Side chains at the interface of a RecX minibinder

Our target is the regulatory protein RecX from Porphyromonas, or possibly one domain of it. Here is its sequence: MTPENLYRKVSSYCSSAERCPAEVAQWLWRHGIDAEDHSFIIEKLKADNFINEERFIHAFASDKLRFSGWGPFKIKQELLQRDLPEAAVERIVREVMDEEDAPRLLREMLTKKLLSLNDPTPDEIQRKVITWAMNRGFDLDEILSILKEF

We start from this 87-residue minibinder: MTEEEQFRLLFILIQSLWILNYIRNKRRRNGESTSELEEILDILRAALRELIEIMKAEDPNTFDDESLEDLDEIMYDDDFDEFYGER

Modelled complex:
């Protein structure tokens, strides 16, 4: 495969969805590209705006909050595992929580979780819902504050 | 320990495990030693397991199966290899 054909394929991969450098490196590895060439290709993809770490962080955080119901702590953990800059992760996840009105989404999620419990006692409802929401990466004080409204 | 204190300890342990797993995975990527971190992680895992048992003894319905699986993943998160292809 020529370098031009390789670049066309990897840039097409990056065009299908937002990708982070770690995902591109894994794609390159699966396509038989030696690790010593990964940095050059990734920097070229960044220069050509096929990938952008901050764009990826924003898209990932928004998608996970809206469609997977992850809280900010779980989202940040998953982004950090992808070797993304900690300062950018912290800033952009906070921005997404504000933009998407995360407290409203959490209230809707807690309501749905409560309704999914089959006829439990009030104490069972609270304990199970609190542990569930914490495991999904939501802040304990925010969870407790919302549950007091119920 | 009060119920609220139990939830706050659970939250602290979850956060600590997330942070230390991240640091351990980053050091492993850089070829740095993780032996001290593995020892600390083992202590936190044991503390979390004990806290889970204490909370279950007070109310067997505190954790559903999904929550217990999530806690296992938090204790043993090793996603580094999925993104770098070396581990």
């Amino acid at each position: 495969m020529t370098p031009e054909n390789l670049y066309r394929k990897v840039s097409s991969y990056c065009s299908s969805a937002e990708r982070c450098p770690a995902e591109v490196a894994q794609w390159l590895w699966r396509h038989g590209i030696d690790a010593e060439d990964h940095s050059f290709i990734i920097e070229k993809l960044k220069a050509d705006n096929f990938i952008n770490e901050e764009r990826f962080i924003h898209a990932f955080a928004s998608d996970k909050l809206r469609f997977s119901g992850w809280g900010p702590f779980k989202i940040k953990q998953e982004l950090l595992q992808r070797d993304l800059p900690e300062a950018a992760v912290e800033r952009i996840v906070r921005e997404v929580m504000d933009e998407e009105d995360a407290p409203r989404l959490l209230r809707e999620m807690l309501t749905k979780k409560l309704l999914s419990l089959n006829d439990p006692t009030p104490d069972e409802i609270q304990r199970k819902v609190i542990t569930w929401a914490m495991n999904r990466g939501f802040d304990l004080d925010e969870i407790l504050s919302i549950l007091k409204e119920f | 320990m009060t119920e609220e204190e139990q939830f706050r300890l659970l939250f602290i342990l979850i956060q600590s495990l997330w942070i230390l797993n991240y640091i351990r995975n980053k050091r492993r990527r850089n070829g740095e030693s993780t032996s001290e971190l593995e020892e600390i992680l083992d202590i936190l895992r044991a503390a979390l397991r004990e806290l889970i048992e204490i909370m279950k003894a007070e109310d067997p319905n505190t954790f559903d199966d999904e929550s217990l699986e999530d806690l296992d993943e938090i204790m043993y998160d090793d996603d580094f290899d999925e993104f770098y292809g070396e581990r």

The site is mostly helical. The binder's first helix lies across target Phe73, Met134 and Leu140, a binder loop passes target Arg127 and Thr131, and the fourth helix reaches toward target Ala22 and Arg82. Every structure and every change in binding here comes from computation, and none has been measured. Each round compares a variant with the best design so far, which I call the parent sequence.

Round one pairs L71D with D77T. Binder Leu71, in the third helix, rests against target Asn135, while binder Asp77, in a loop, grazes target Gln81. Relative to the parent sequence, the pair is likely detrimental to binding. Neither new residue holds a contact, and the binder shifts on the target. Trading leucine's packing for a charge may be the cost, but we cannot separate the two replacements.

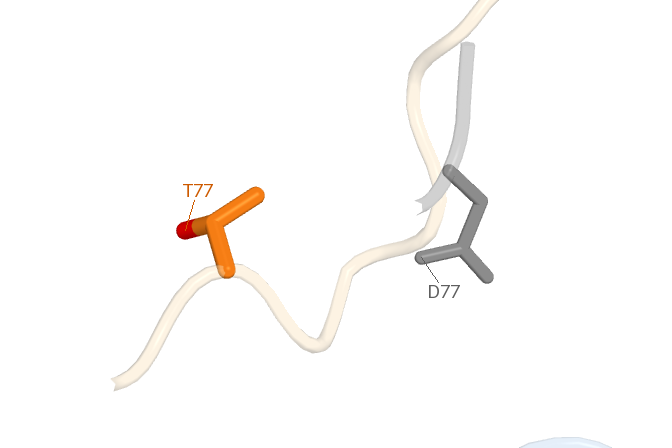
D77T, with the old binder laid onto the new pose, old side chain gray and new one orange; target residues, blue in other close-ups, are too distant to draw. Dashes in these pictures mark polar contacts in a single prediction; the text counts only contacts that most of the models share.

Round two is I19Y, in the first helix, where binder Ile19 only brushes target Gln77. We try it, and binding rises, per the model. Tyr19 forms a hydrogen bond to target Glu86, so its longer reach and hydroxyl may help. I19Y is carried forward.

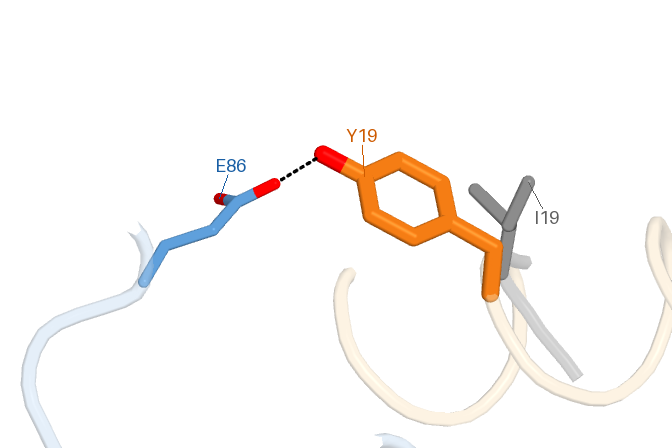
I19Y beside target Glu86.

Round three combines F7A and T62W. Binder Phe7, in the first helix, nestles among target Arg127, Ile130, Thr131, Met134 and Leu140, and the loop's Thr62 has a backbone hydrogen bond to target Thr131. The prediction, in summary, is a setback. Of those target residues, Ala7 keeps only Leu140, while Trp62 leans on Arg127 without the backbone bond. Either loss could be responsible.

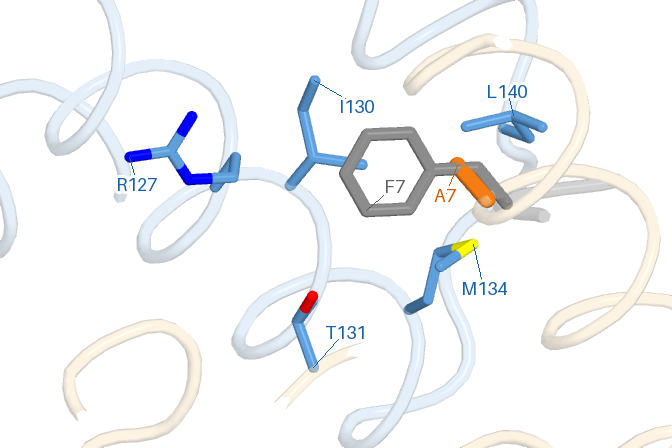
F7A among target Arg127, Ile130, Thr131, Met134 and Leu140.

Round four changes that same threonine alone, with T62S. Against the parent sequence, the variant ties on predicted affinity. Ser62 preserves the backbone bond to target Thr131 and hydrogen-bonds to target Arg127, suggesting that threonine's methyl group is dispensable. A tie leaves the parent sequence as it is.

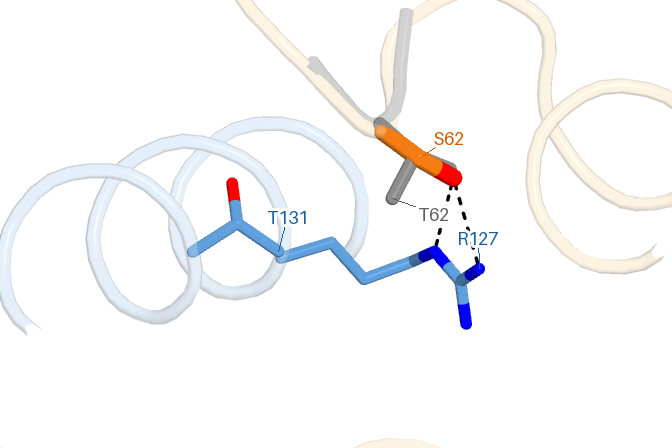
T62S with target Arg127 and Thr131.

In round five we evaluate R8K. Binder Arg8, in the first helix, lies against target Leu140 and forms a salt bridge with target Asp141. The resulting binder is predicted to be about as tight as the parent sequence. Lys8 loses the bridge and scarcely reaches Leu140, so those contacts probably contribute little.

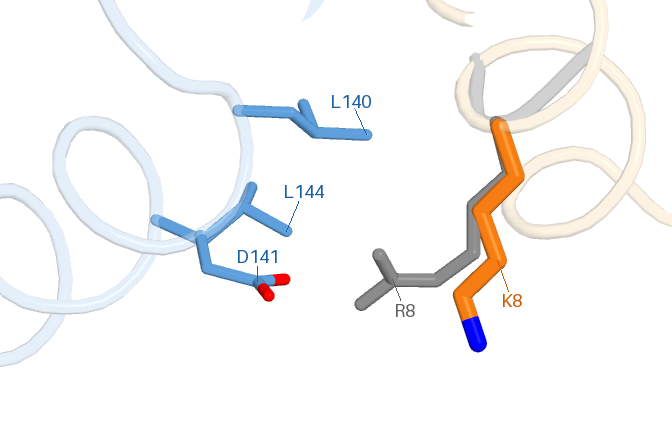
R8K near target Leu140, Asp141 and Leu144.

Round six, Y19Q, replaces the tyrosine that bonds to target Glu86. The computed verdict is a probable impairment. Gln19 finds no lasting partner. Glutamine can make hydrogen bonds too, but a flexible polar chain may be a poor substitute for a bulky, largely nonpolar one here.

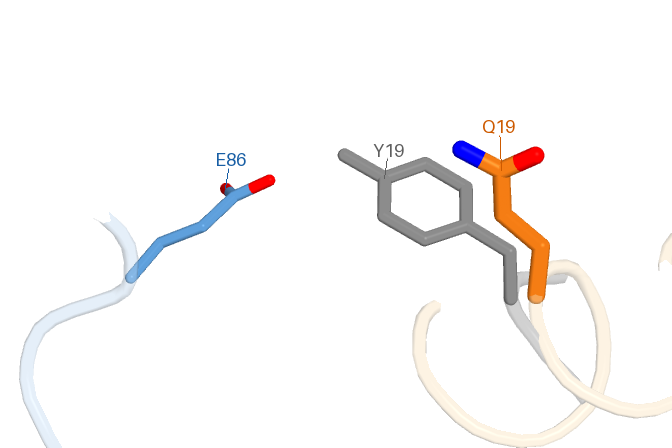
Y19Q beside target Glu86.

Round seven is N25L, farther along the first helix, where binder Asn25 hydrogen-bonds to target Gln81. This replacement is predicted to be detrimental to binding. Leu25 still touches Gln81, but its side chain cannot form a hydrogen bond, which plausibly explains the loss.

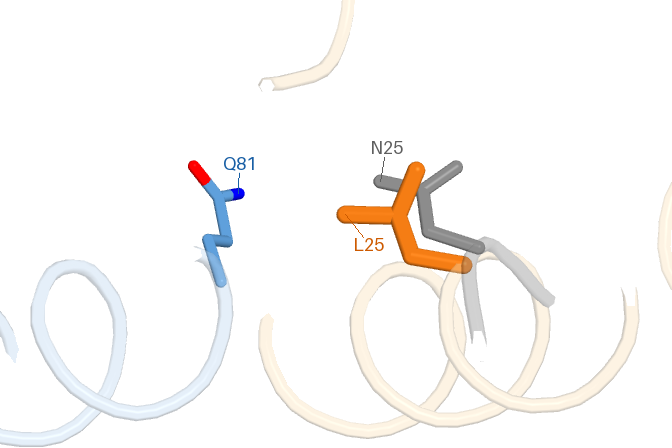
N25L next to target Gln81.

Round eight, E86R, concerns the binder's own Glu86, a tail residue with no regular target partner. We try the charge reversal, and modelled binding holds steady. Arg86 likewise makes no lasting contact, so charge here seems to matter little.

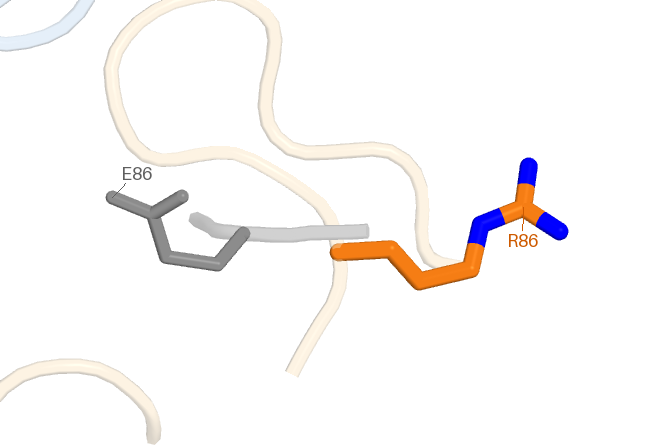
E86R, with the old binder laid onto the new pose and no target residue near enough to draw.

Round nine reverses another charge, with E3R. Binder Glu3, at the start of the first helix, lies along target Arg127 and forms a salt bridge with it. In sum, the prediction is a large setback. Arg3 puts one positive charge beside another, and binder Phe7 loses touch with target Met134. Repulsion is the likely cause.

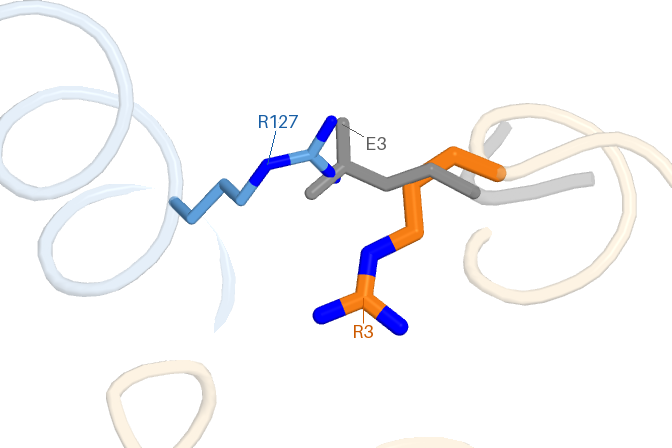
E3R with target Arg127.

Round ten is D59N. The binder's loop residue Asp59 forms a salt bridge with target Arg127, and also sits near the negative charge of target Glu124. Against the parent sequence, this variant wins on predicted affinity. Asn59 stays against Arg127 with a hydrogen bond, while binder Tyr19 gains contact with target Leu80. The neutral amide probably relieves repulsion from Glu124 while keeping its partner. D59N joins I19Y in the parent sequence.

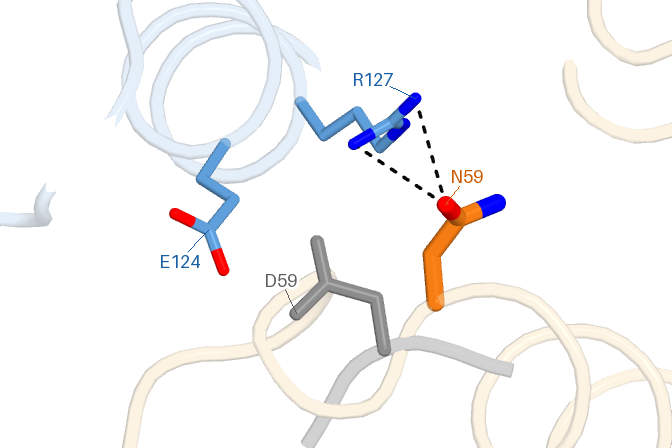
D59N with target Glu124 and Arg127.

Round eleven evaluates Y19I, a return to the starting residue. Binder Tyr19 now touches target Leu80 as well as bonding to target Glu86. The result is expected to bind about as tightly as the parent sequence. Ile19 merely skims target Gln77, so its contacts do not explain the tie. New hydrogen bonds from binder Ser67 and Asp77 may compensate. Tyrosine stays, although its advantage apparently depends on context.

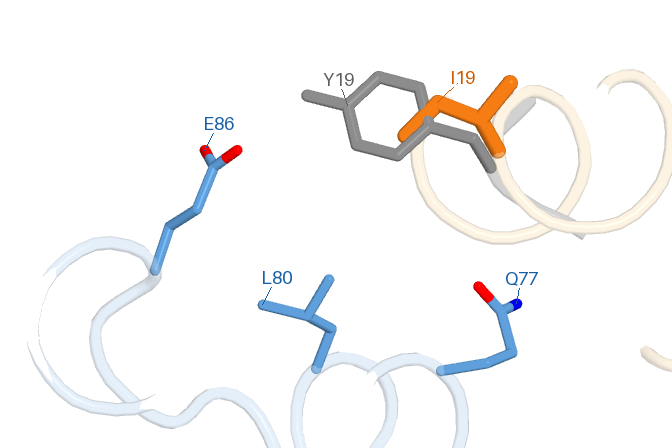
Y19I near target Gln77, Leu80 and Glu86.

Round twelve brings F11S with L71F. Binder Phe11, in the first helix, covers target Phe73, Met134, Asp139 and Leu140, and binder Leu71 meets target Asn135. The model points to a probable impairment. Phe71 retains the Asn135 contact, but Ser11 hardly reaches even Met134. Lost hydrophobic packing is a reasonable suspect, though neither replacement is tested alone.

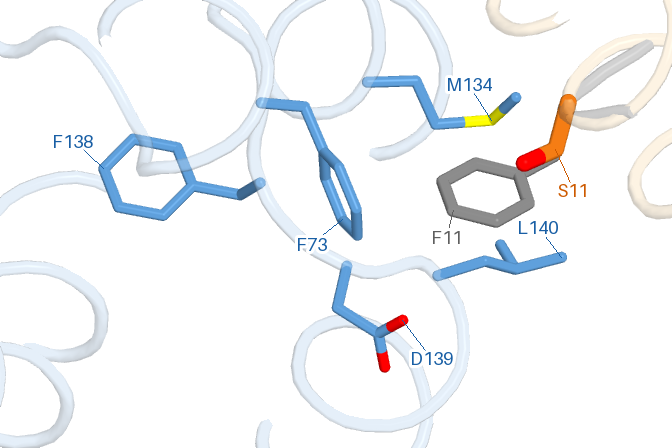
F11S among target Phe73, Met134, Phe138, Asp139 and Leu140.

Round thirteen is S67D, in the third helix, where binder Ser67 lightly contacts target Thr131, Trp132 and Asn135. The replacement is likely detrimental, by prediction. Asp67 gains a salt bridge to target Lys128 and presses on Thr131, yet binder Phe7 loses its own Thr131 contact and binder Tyr19 loses its packing. The larger, charged group may unsettle more than its bridge repays.

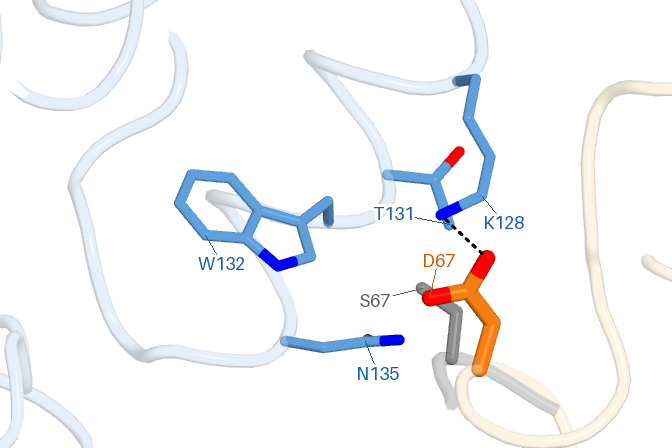
S67D with target Lys128, Thr131, Trp132 and Asn135.

Round fourteen joins W18N and F63L. Binder Trp18, in the first helix, spans target Phe73, Lys74, Gln77 and Gly137, while the loop's Phe63 sits on target Thr131. We try both, and computed binding drops. Leu63 still meets Thr131, but Asn18 holds only Gln77, with a hydrogen bond. Losing the broad indole ring may be the reason, though F63L could share the blame.

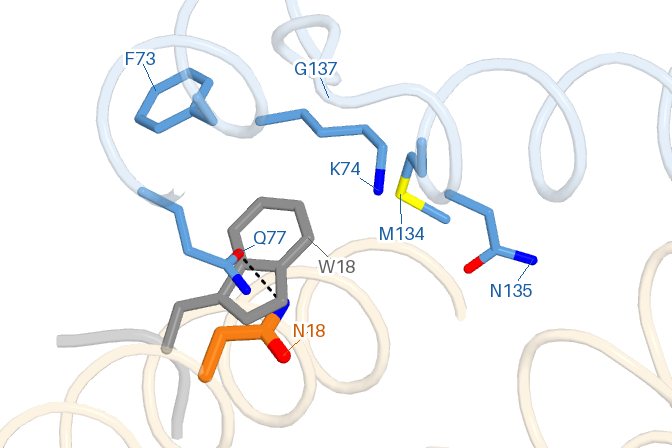
W18N amid target residues including Phe73, Lys74, Gln77 and Gly137.

Round fifteen, E3Q, takes the charge off the binder glutamate paired with target Arg127. The predicted summary is a neutral change. Gln3 remains against Arg127 and hydrogen-bonds to it. Taken with E3R, this suggests that avoiding a positive charge matters more here than keeping the salt bridge.

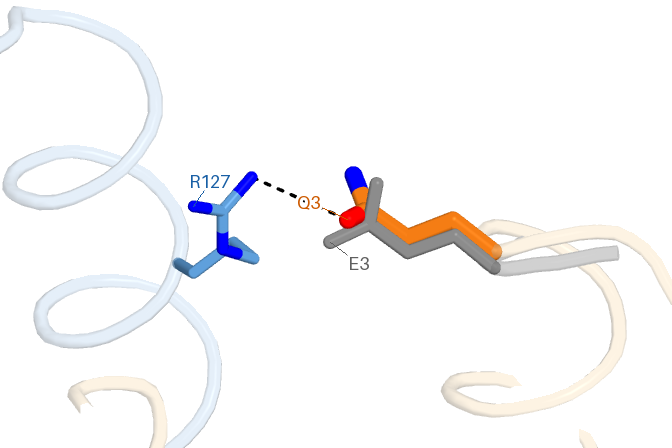
E3Q beside target Arg127.

Round sixteen is T62K. Binder Thr62 currently touches target Arg127 and has its backbone bond to target Thr131. Against the parent sequence, the variant loses on modelled affinity. Lys62 lies against Arg127, but the backbone bond disappears and binder Phe7 sheds contacts. Tryptophan also lacks that bond while serine keeps it, so the position seems to suit a small side chain.

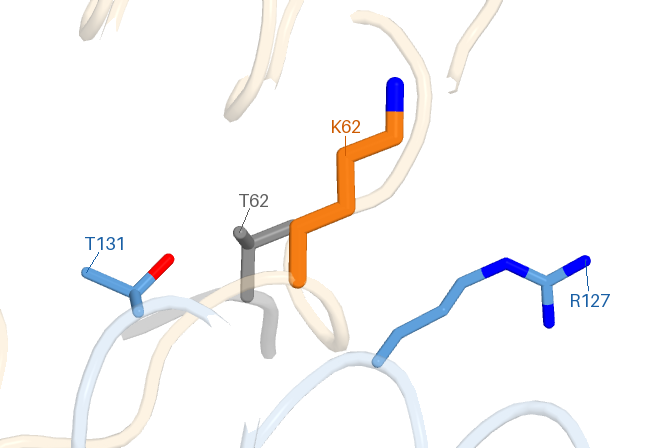
T62K with target Arg127 and Thr131.

Round seventeen evaluates F7K with F11S, replacing both phenylalanines that share target Met134 and Leu140. The resulting binder is predicted to be far looser than the parent sequence. Lys7 contacts only target Ile130, and Ser11 just grazes Met134. Two polar residues presumably leave this hydrophobic patch poorly covered.

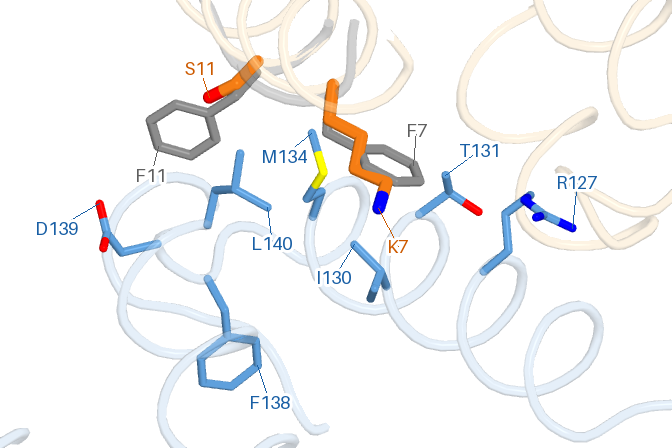
F7K and F11S with target residues including Arg127, Ile130, Met134 and Leu140.

Round eighteen makes D79P and F83I, both in the fourth helix. Binder Asp79 has no consistent target contact, and binder Phe83 rests on target Ala22, Gln26 and Arg82. The computed verdict is a probable improvement. Pro79 now meets target Gln81, and Ile83 fits against Gln81 and Arg82. Added packing around Gln81 may explain the gain, but the credit belongs to the pair. Both are carried forward.

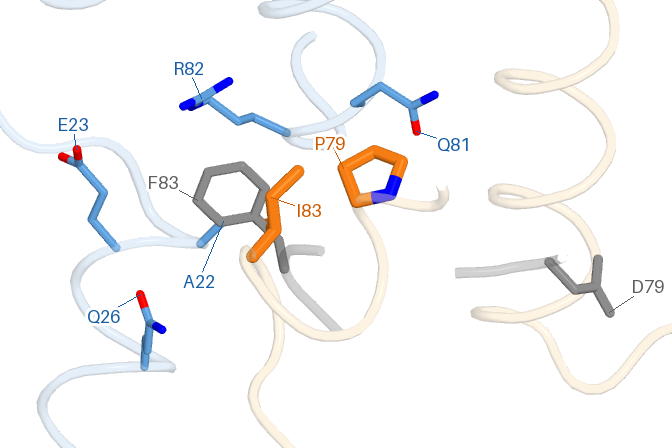
F83I and D79P with target Ala22, Glu23, Gln26, Gln81 and Arg82.

Round nineteen applies E3Q to this new parent sequence, where binder Glu3 still forms its salt bridge with target Arg127. The replacement is predicted to be neutral for binding. Gln3 again offers Arg127 packing and a hydrogen bond, which appears to suffice. Glu3 stays.

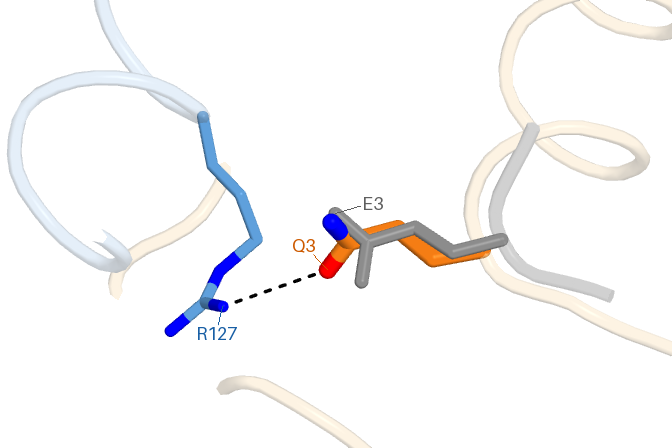
E3Q next to target Arg127.

The best design of the series therefore carries I19Y, D59N, D79P and F83I. It is predicted to bind far better than the start, and its interface is modelled with confidence. Here is its sequence: MTEEEQFRLLFILIQSLWYLNYIRNKRRRNGESTSELEEILDILRAALRELIEIMKAENPNTFDDESLEDLDEIMYDDPFDEIYGER

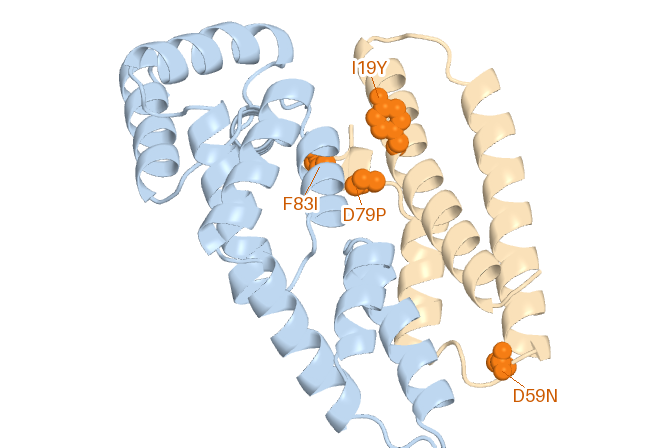
The whole final complex, with the target pale blue, the binder pale orange and side chains that differ from the start as orange spheres.

So what does this target want? The predictions favor large hydrophobic side chains along the binder's first helix, with Phe7 and Phe11 over target Met134 and Leu140, and Trp18 beside target Phe73, although that evidence comes from paired replacements. On the same helix they favor tyrosine or isoleucine over glutamine at position 19, and a hydrogen-bonding asparagine over leucine at 25. In the fourth helix they favor Pro79 and Ile83 together, against target Gln81 and Arg82.

Around target Arg127, the predictions favor polar partners on the binder: glutamate or glutamine at 3, neutral asparagine at 59, and a small threonine or serine at 62. Binder positions 8 and 86 tolerate the replacements tried. What the predictions advise against is a positive charge at 3, a long side chain at 62, aspartate at 67 and perhaps at 71, and small or polar residues in place of the aromatic rings at 7, 11 and 18.